Researcher: The target is a DUF4911 domain-containing protein from Desulfonatronum: MSESNTGRGPRWSSRIYLRVDPGDIAVMKFFLEACDNLAFLSTISPHTAVARLVFAPDQEIEVRRFLHAVALETPWTEVWSCRGNEP

The starting nanobody, numbered sequentially along its chain, is: QVQLVESGGGLVRTGGSLRLSCAASGSISDFPNMKWYRQAPGLQREWIATISRRGRVLYASSVEGRFTGSRENEETVYLYLNNLEPEDTAVYYCEVTDVLGRGSYWGQGTQVTVSS

Backbone model:
């Protein structure tokens, strides 16, 4: 049962950058708040409609599940993403 | 805690129409979608439509053009079944699942039977 000889956790958080209409960002935040601190969503630029999700690398499956779950309500397009373990 | 109740099923002839409804008790504000499924005897449950809180709808290709989903309010959605065919005979269910998948709530289902 013991496990965890793989060294330290990730040094960097994972990031997903999204294009989302500025009016939908608050709605996405509303649903994200129900997810027990799954990720942190912030606006990169209010003028360019780009938002960023920041999360622990081991949460990526859940974050992608969240994005799929809200896509009809808050349409988004992934612009870019970066895995946390590897800058 | 959430309970869902479907209604509006019944017996209808080929070419007929029905309106199904799904009403939630309790708060579903944390659930971005309400979904409709159906299950014919001996088959797997089939997704039909997803309705967002603002009333946007995504349809399975098997029913697009014949079925229309709508949302009356936060707790209630409808599914309008038009131009029904015998192949639409099934128990129709609604479902909500939180975005983390920690639980889903299903209704008891409502029977739709389409006769020739």
């Amino acid at each position: 049962m013991s496990e965890s000889n793989t060294g330290r956790g990730p040094r960097w958080s994972s990031r997903i950058y999204l294009r989302v209409d500025p009016g939908d960002i608050a709605v996405m935040k509303f649903f994200l708040e129900a997810c027990d601190n799954l990720a942190f969503l912030s606006t990169i630029s209010p003028h360019t409609a780009v938002a960023r999700l920041v999360f622990a690398p081991d949460q990526e499956i859940e974050v992608r599940r969240f994005l799929h779950a809200v896509a009809l309500e808050t349409p988004w397009t992934e612009v870019w993403s970066c895995r946390g373990n590897e800058p | 805690q959430v309970q869902l109740v479907e209604s509006g099923g019944g017996l209808v002839r080929t070419g007929g129409s029905l309106r199904l409804s799904c009403a939630a008790s309790g708060s579903i504000s944390d659930f971005p979608n309400m979904k409709w499924y159906r299950q014919a005897p001996g088959l797997q449950r089939e997704w039909i439509a997803t309705i967002s809180r603002r009333g946007r709808v995504l349809y399975a290709s098997s029913v697009e053009g014949r079925f229309t989903g709508s949302r009356e309010n936060e707790e209630t959605v409808y599914l309008y079944l038009n131009n029904l065919e015998p192949e639409d005979t099934a128990v129709y269910y609604c479902e909500v699942t939180d975005v983390l998948g920690r639980g889903s709530y299903w209704g008891q289902g409502t029977q739709v039977t389409v006769s020739s």

Modeller: All structures here, and all verdicts on whether binding rises, falls or holds, are computed rather than measured.

Researcher: Does N33L+V99L+R102E in the binder hurt or help binding?

Modeller: It is predicted to hurt. Originally, Asn33 hydrogen-bonds to the backbone of target Ala69, Val99 packs against target Cys35 and Phe66, and Arg102 pairs with target Asp36. Leucine cannot make that side-chain hydrogen bond and glutamate could repel aspartate, but the mutant's placement is too uncertain to confirm either. The starting sequence remains the working design.

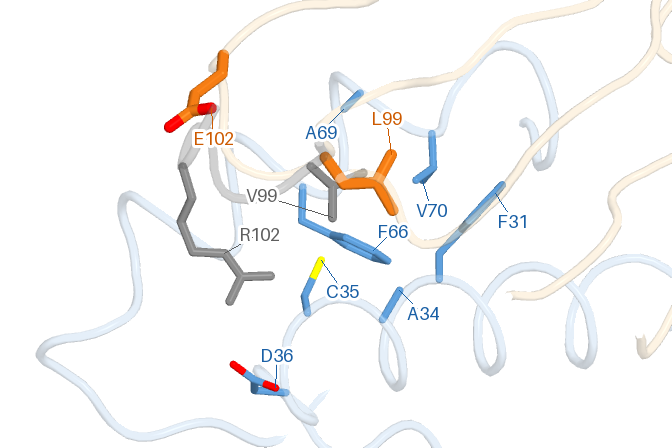
V99L and R102E near target Cys35, Asp36 and Phe66, with old side chains gray, new ones orange and target residues blue. Here and below, any dashes link polar atoms that lie close in one sampled model; the text follows the consensus of the predictions, so the two can differ.

Researcher: Does R53F+V57A+V99I improve recognition of the target?

Modeller: Yes, predicted recognition improves greatly, making this the working design. Phe53 keeps arginine's contact with target Phe31 and its backbone hydrogen bond to target Glu73. In CDR3, Ile99 adds target Phe31 to valine's contacts, while position 57 stays peripheral. Binder Arg54 and Leu100 also gain packing. Better coverage of a hydrophobic patch probably helps, though no substitution can be credited alone.

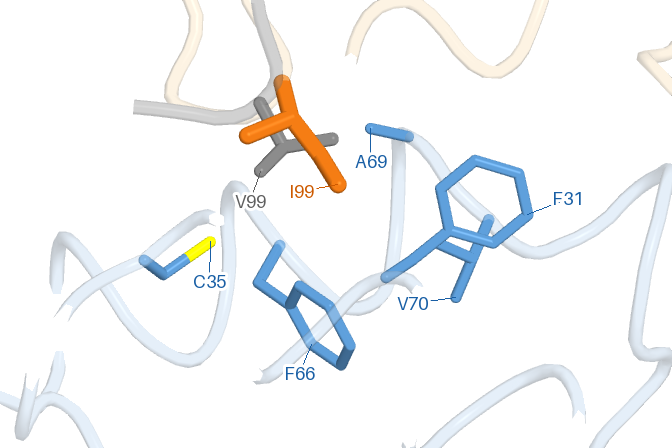
V99I beside target Phe31, Cys35 and Phe66.

Researcher: True or false: relative to the working design, S29K+F53K would favor binding.

Modeller: False; it is expected to disfavor binding strongly. Lys29 only grazes target Phe30, where serine packed. Lys53 keeps phenylalanine's contacts but brings a charge beside target Phe31, probably a poor match. Binder Arg54 and Ile99 each lose some packing too.

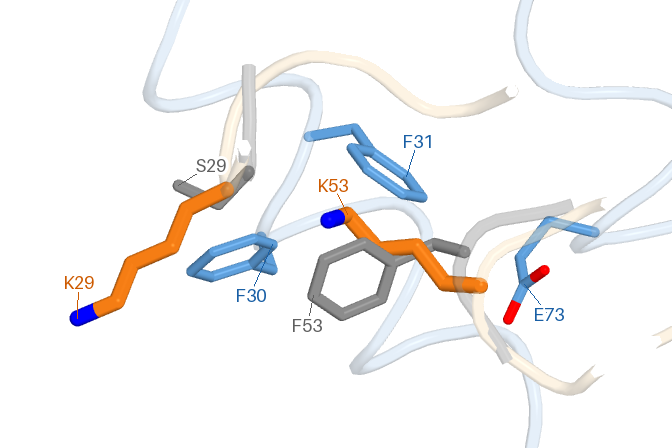
F53K and S29K near target Phe30, Phe31 and Glu73.

Researcher: Does P32S+S52T leave binding unchanged?

Modeller: No, predicted binding drops sharply. Pro32 in CDR1 rested on target Phe31 and Ala69, and Ser52 in CDR2 hydrogen-bonded to target Glu73. Losing the rigid ring or crowding the hydroxyl could matter, but the mutant has no reliable pose to show which.

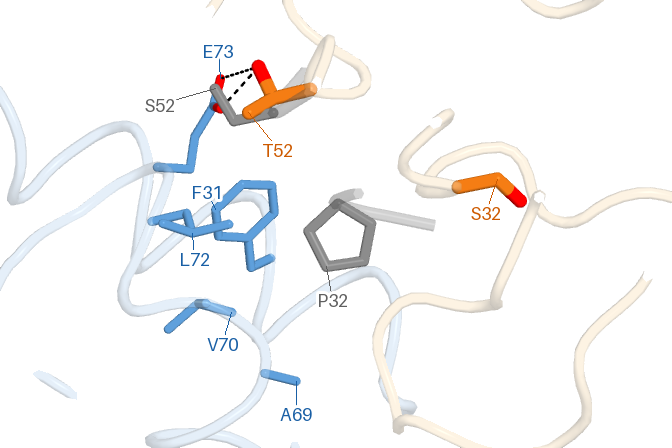
S52T and P32S near target Phe31, Ala69, Leu72 and Glu73.

Researcher: Does D30Y+L58R weaken or strengthen the association?

Modeller: It strengthens the modelled association and becomes the working design. Asp30 hardly reached target Ala34, whereas Tyr30 lies against both it and target Phe30. Arg58 packs against target Leu72, which leucine only brushed. Both plausibly extend the edges of the interface.

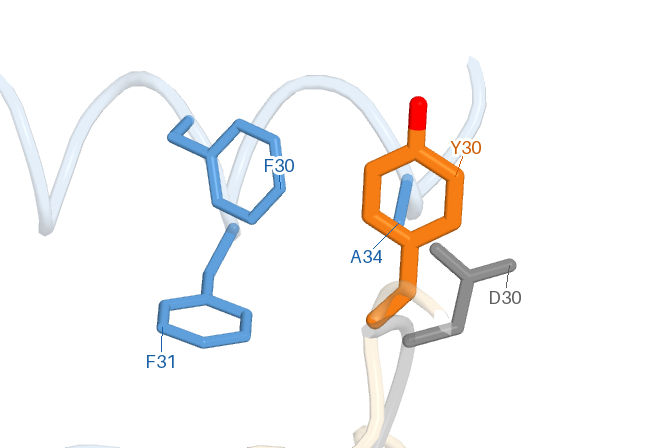
D30Y beside target Phe30, Phe31 and Ala34.

Researcher: Does R56V+A57G+R102I hurt or help?

Modeller: It hurts badly in the prediction. In the working design, Arg56 forms a salt bridge with target Asp24 and hydrogen-bonds to the backbone of target Glu73; valine retains only packing against target Leu72. Ile102 gives up a salt bridge, by now with target Glu62, and Gly57 loses a marginal contact. The missing charge pairs are likely causes.

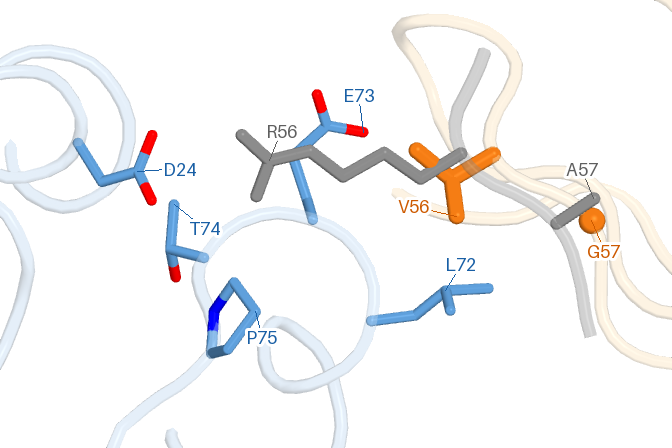
R56V and A57G near target Asp24, Leu72 and Glu73.

Researcher: Does T50I+R56N confer improved recognition?

Modeller: No, computed recognition is far worse. Ile50 meets target Leu72 as threonine did. Asn56 touches it too, but, being short and neutral, loses arginine's links to target Asp24 and Glu73. Polarity alone seems insufficient here.

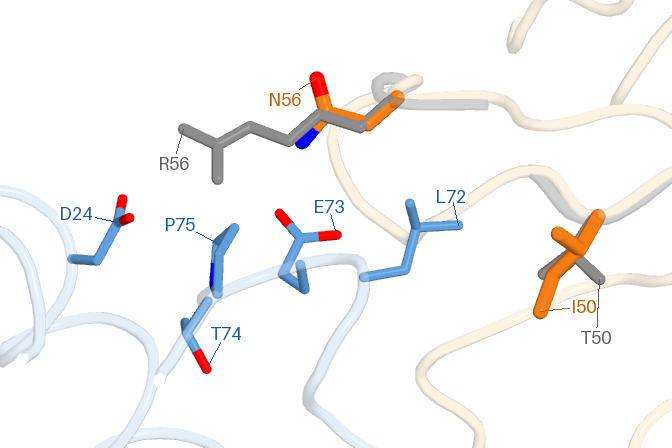
R56N and T50I near target Asp24, Leu72 and Glu73.

Researcher: True or false: R56S+R58M would favor binding.

Modeller: False; predicted binding suffers greatly. Met58 preserves the contact with target Leu72, while Ser56 loses target Asp24 and Glu73. That recurring loss, alongside different accompanying substitutions, points to binder Arg56 as important.

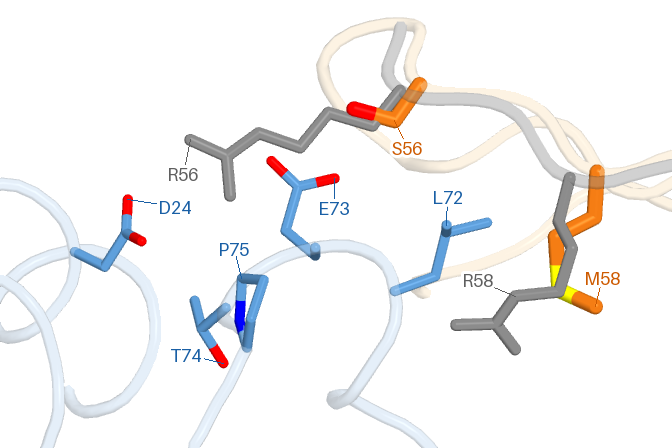
R56S and R58M near target Asp24, Leu72 and Glu73.

Researcher: Is binding unchanged with F53Y+I99Q+L100F?

Modeller: No, it is expected to go down. Tyr53 reproduces phenylalanine's contacts. Gln99 gains a hydrogen bond to the backbone of target Ala34 but leaves target Phe31, and Phe100 trades target Phe66 for Leu38 and Glu62. Binder Arg102 also approaches the like-charged target Arg65. The new bond apparently does not repay these costs.

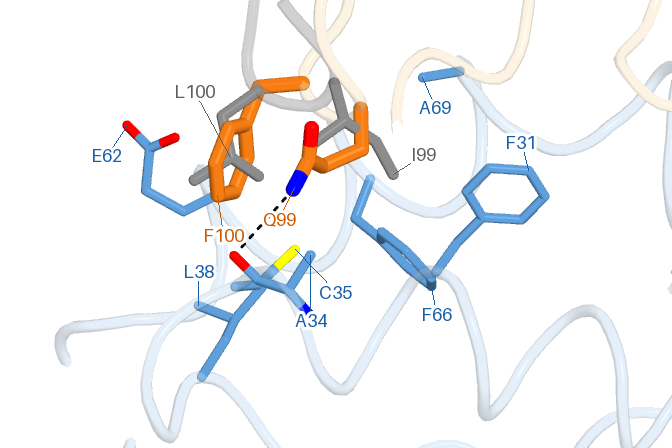
I99Q and L100F near target Phe31, Ala34, Leu38 and Phe66.

Researcher: Does Y30R+R102K weaken or strengthen the association?

Modeller: It is predicted to strengthen it, so this is now the working design. Arg30 gives up tyrosine's contact with target Phe30 but keeps target Ala34 and hydrogen-bonds to its backbone. Lys102 only skims target Glu62, so that salt bridge appears dispensable. Meanwhile, binder Ile99 gains packing against target Val70, and binder Leu100 against target Glu62, which may contribute.

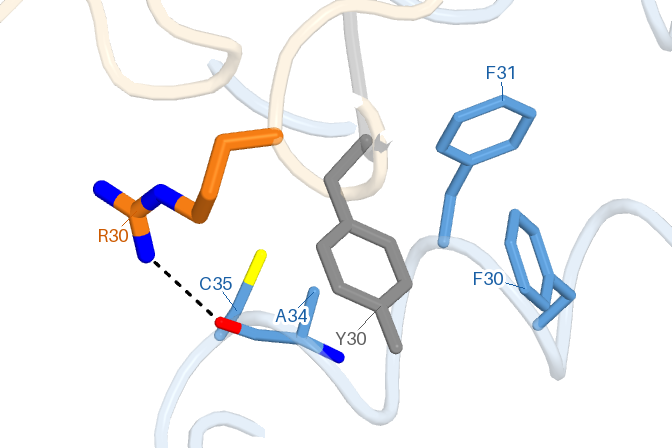
Y30R beside target Phe30 and Ala34.

Researcher: Would F31L+I99R hurt or help?

Modeller: It would hurt, by the prediction. The binder's position 31 scarcely touches the target with either residue. Arg99 abandons target Phe31, Cys35, Phe66 and Val70, meeting only target Ala34, as might be expected of a charge facing a greasy patch. Binder Arg30 swaps its bond to target Ala34 for new links with target Phe30 and Glu33, seemingly too little compensation.

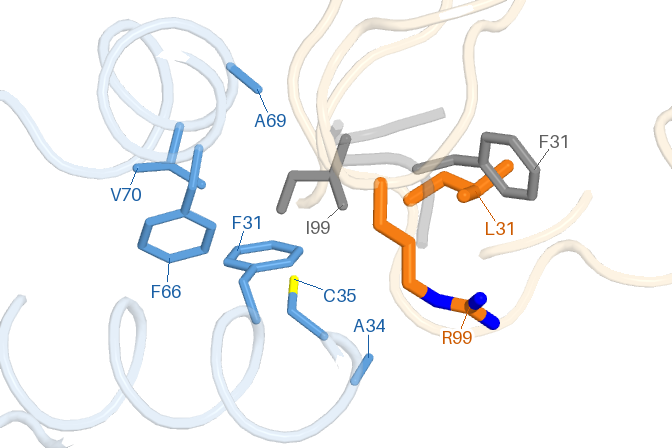
I99R and F31L near target Phe31, Ala34, Cys35 and Phe66.

Researcher: Does S52Q+I99L improve recognition?

Modeller: No, modelled recognition worsens greatly. Gln52 loses serine's hydrogen bond to target Glu73, and Leu99 exchanges target Phe66 and Val70 for Ala69. Binder Pro32 and Asn33 also lose their hold on target Ala69, suggesting that the altered shapes disturb how the loops sit.

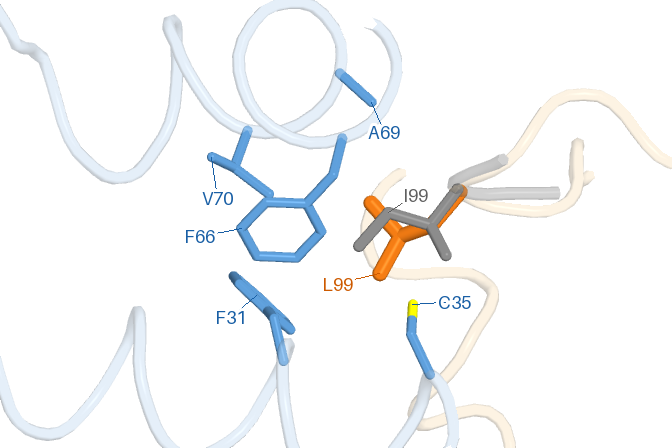
I99L beside target Phe31, Phe66, Ala69 and Val70.

Researcher: True or false: R54N+L100V would favor binding.

Modeller: False; the prediction is weaker binding. Asn54 still hydrogen-bonds to target Glu73, but loses arginine's salt bridges with it and target Asp24, along with packing against target Val27. Val100 no longer reaches target Cys35 or Phe66. Either shortening could be responsible.

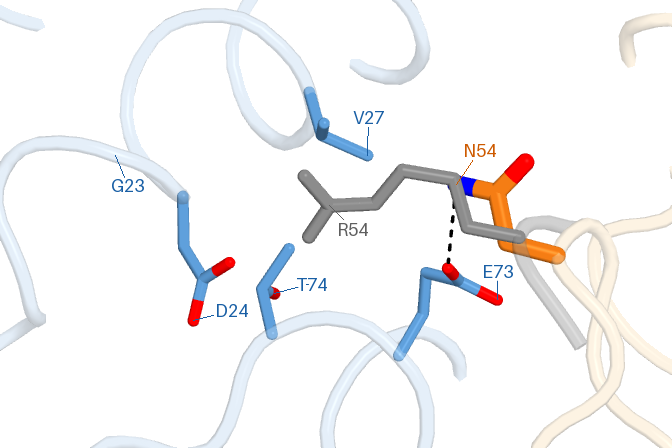
R54N near target Asp24, Val27 and Glu73.

Researcher: Does S29M+S52W+L100H leave binding as it is?

Modeller: No, computed binding falls steeply. Ser29 was peripheral, but Ser52 bonded to target Glu73 and Leu100 covered target Cys35 and Phe66. Tryptophan's bulk or histidine's polarity might interfere, though the mutant cannot be placed with enough certainty to tell.

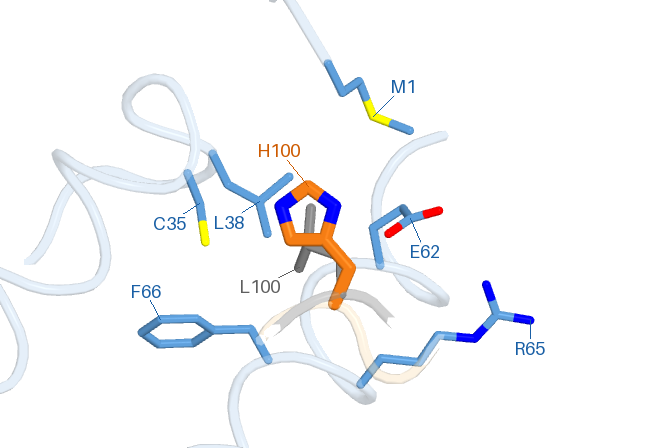
L100H near target Cys35, Glu62 and Phe66.

Researcher: Does S29F+R30S+R54M weaken or strengthen the association?

Modeller: It weakens the predicted association substantially. Phe29 gains packing against target Phe30, but Ser30 lets go of target Ala34. Met54 keeps the backbone hydrogen bond to target Glu73 and loses both salt bridges, suggesting that length without charge is not enough.

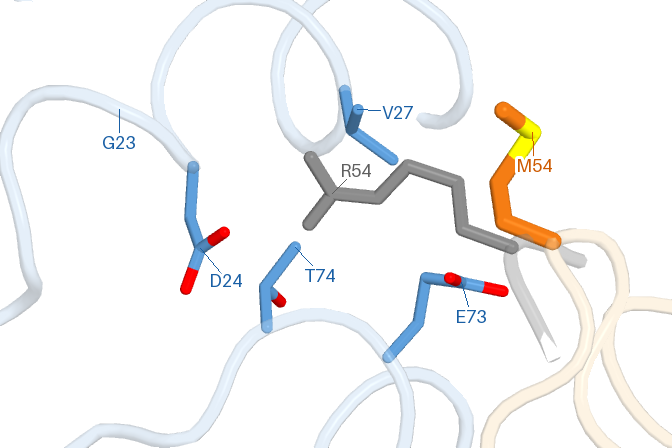
R54M near target Asp24, Val27 and Glu73.

Researcher: Does S52G+R54F+R56Y hurt or help?

Modeller: It is expected to hurt severely. Phe54 adds contacts with target Phe30 and Phe31, and Tyr56 keeps packing against target Leu72 and Glu73. However, the arginines' salt bridges disappear, as does serine's hydrogen bond. Extra aromatic packing apparently cannot replace this polar network.

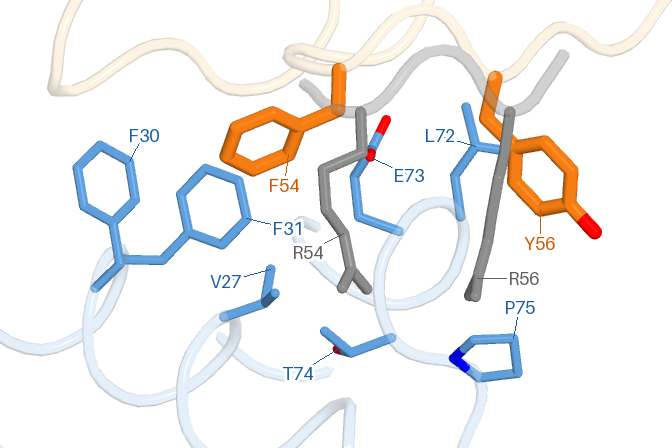
R54F and R56Y near target Phe30, Phe31, Leu72 and Glu73.

Researcher: Is recognition improved by N33D+T50I+L100F?

Modeller: No, it is much worse in the model. Asp33 loses the hydrogen bond to the backbone of target Ala69, probably because a carboxylate cannot donate one. Ile50 still meets target Leu72, and Phe100 again exchanges target Phe66 for Leu38.

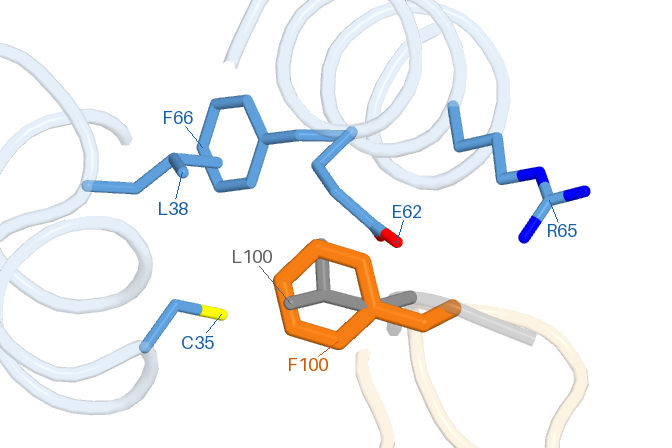
L100F beside target Cys35, Leu38 and Phe66.

Researcher: True or false: S52W+A57I would favor binding.

Modeller: False; a large loss is predicted. Trp52 lies against target Leu72 and Glu73 without serine's hydrogen bond, and Ile57 makes no lasting contact. Binder Pro32, Asn33 and Thr50 all lose contacts, as though the large ring pries the surfaces apart.

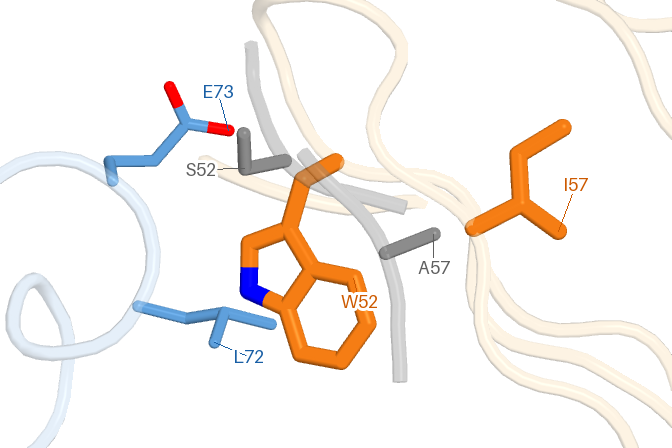
S52W and A57I near target Leu72 and Glu73.

Researcher: Which design comes out best overall?

Modeller: The one carrying D30R+R53F+V57A+L58R+V99I+R102K, which has a confidently modelled interface and is predicted to bind far better than the start: QVQLVESGGGLVRTGGSLRLSCAASGSISRFPNMKWYRQAPGLQREWIATISFRGRARYASSVEGRFTGSRENEETVYLYLNNLEPEDTAVYYCEVTDILGKGSYWGQGTQVTVSS

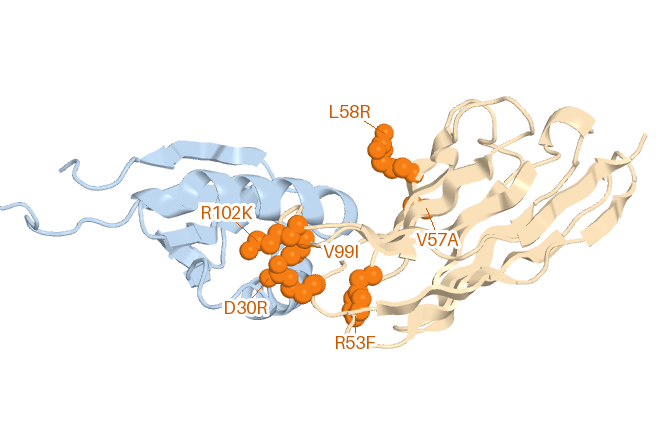
The final complex, with the target pale blue, the binder pale orange and side chains that differ from the start as orange spheres.

Researcher: What does this target want from a binder?

Modeller: The predictions favor hydrophobic packing beside a positively charged network, although every mutant combines substitutions, so individual roles are inferred. The target's patch of Phe31, Cys35, Phe66 and Val70 suits Pro32, Phe53, Ile99 and Leu100 on the binder. Its acidic Asp24 and Glu73 call for long, positive side chains at binder positions 54 and 56, with a small hydroxyl at 52 bonding to Glu73. Binder Arg30 and Asn33 supply hydrogen bonds to the target backbone at Ala34 and Ala69, while binder Thr50 and Arg58 rest against target Leu72.

On this evidence, avoid removing binder Arg54 or Arg56, replacing Ser52 with anything larger or with glycine, putting lysine at 53 or a polar side chain at 99, and reshaping 99 or 100 so that they leave target Phe66.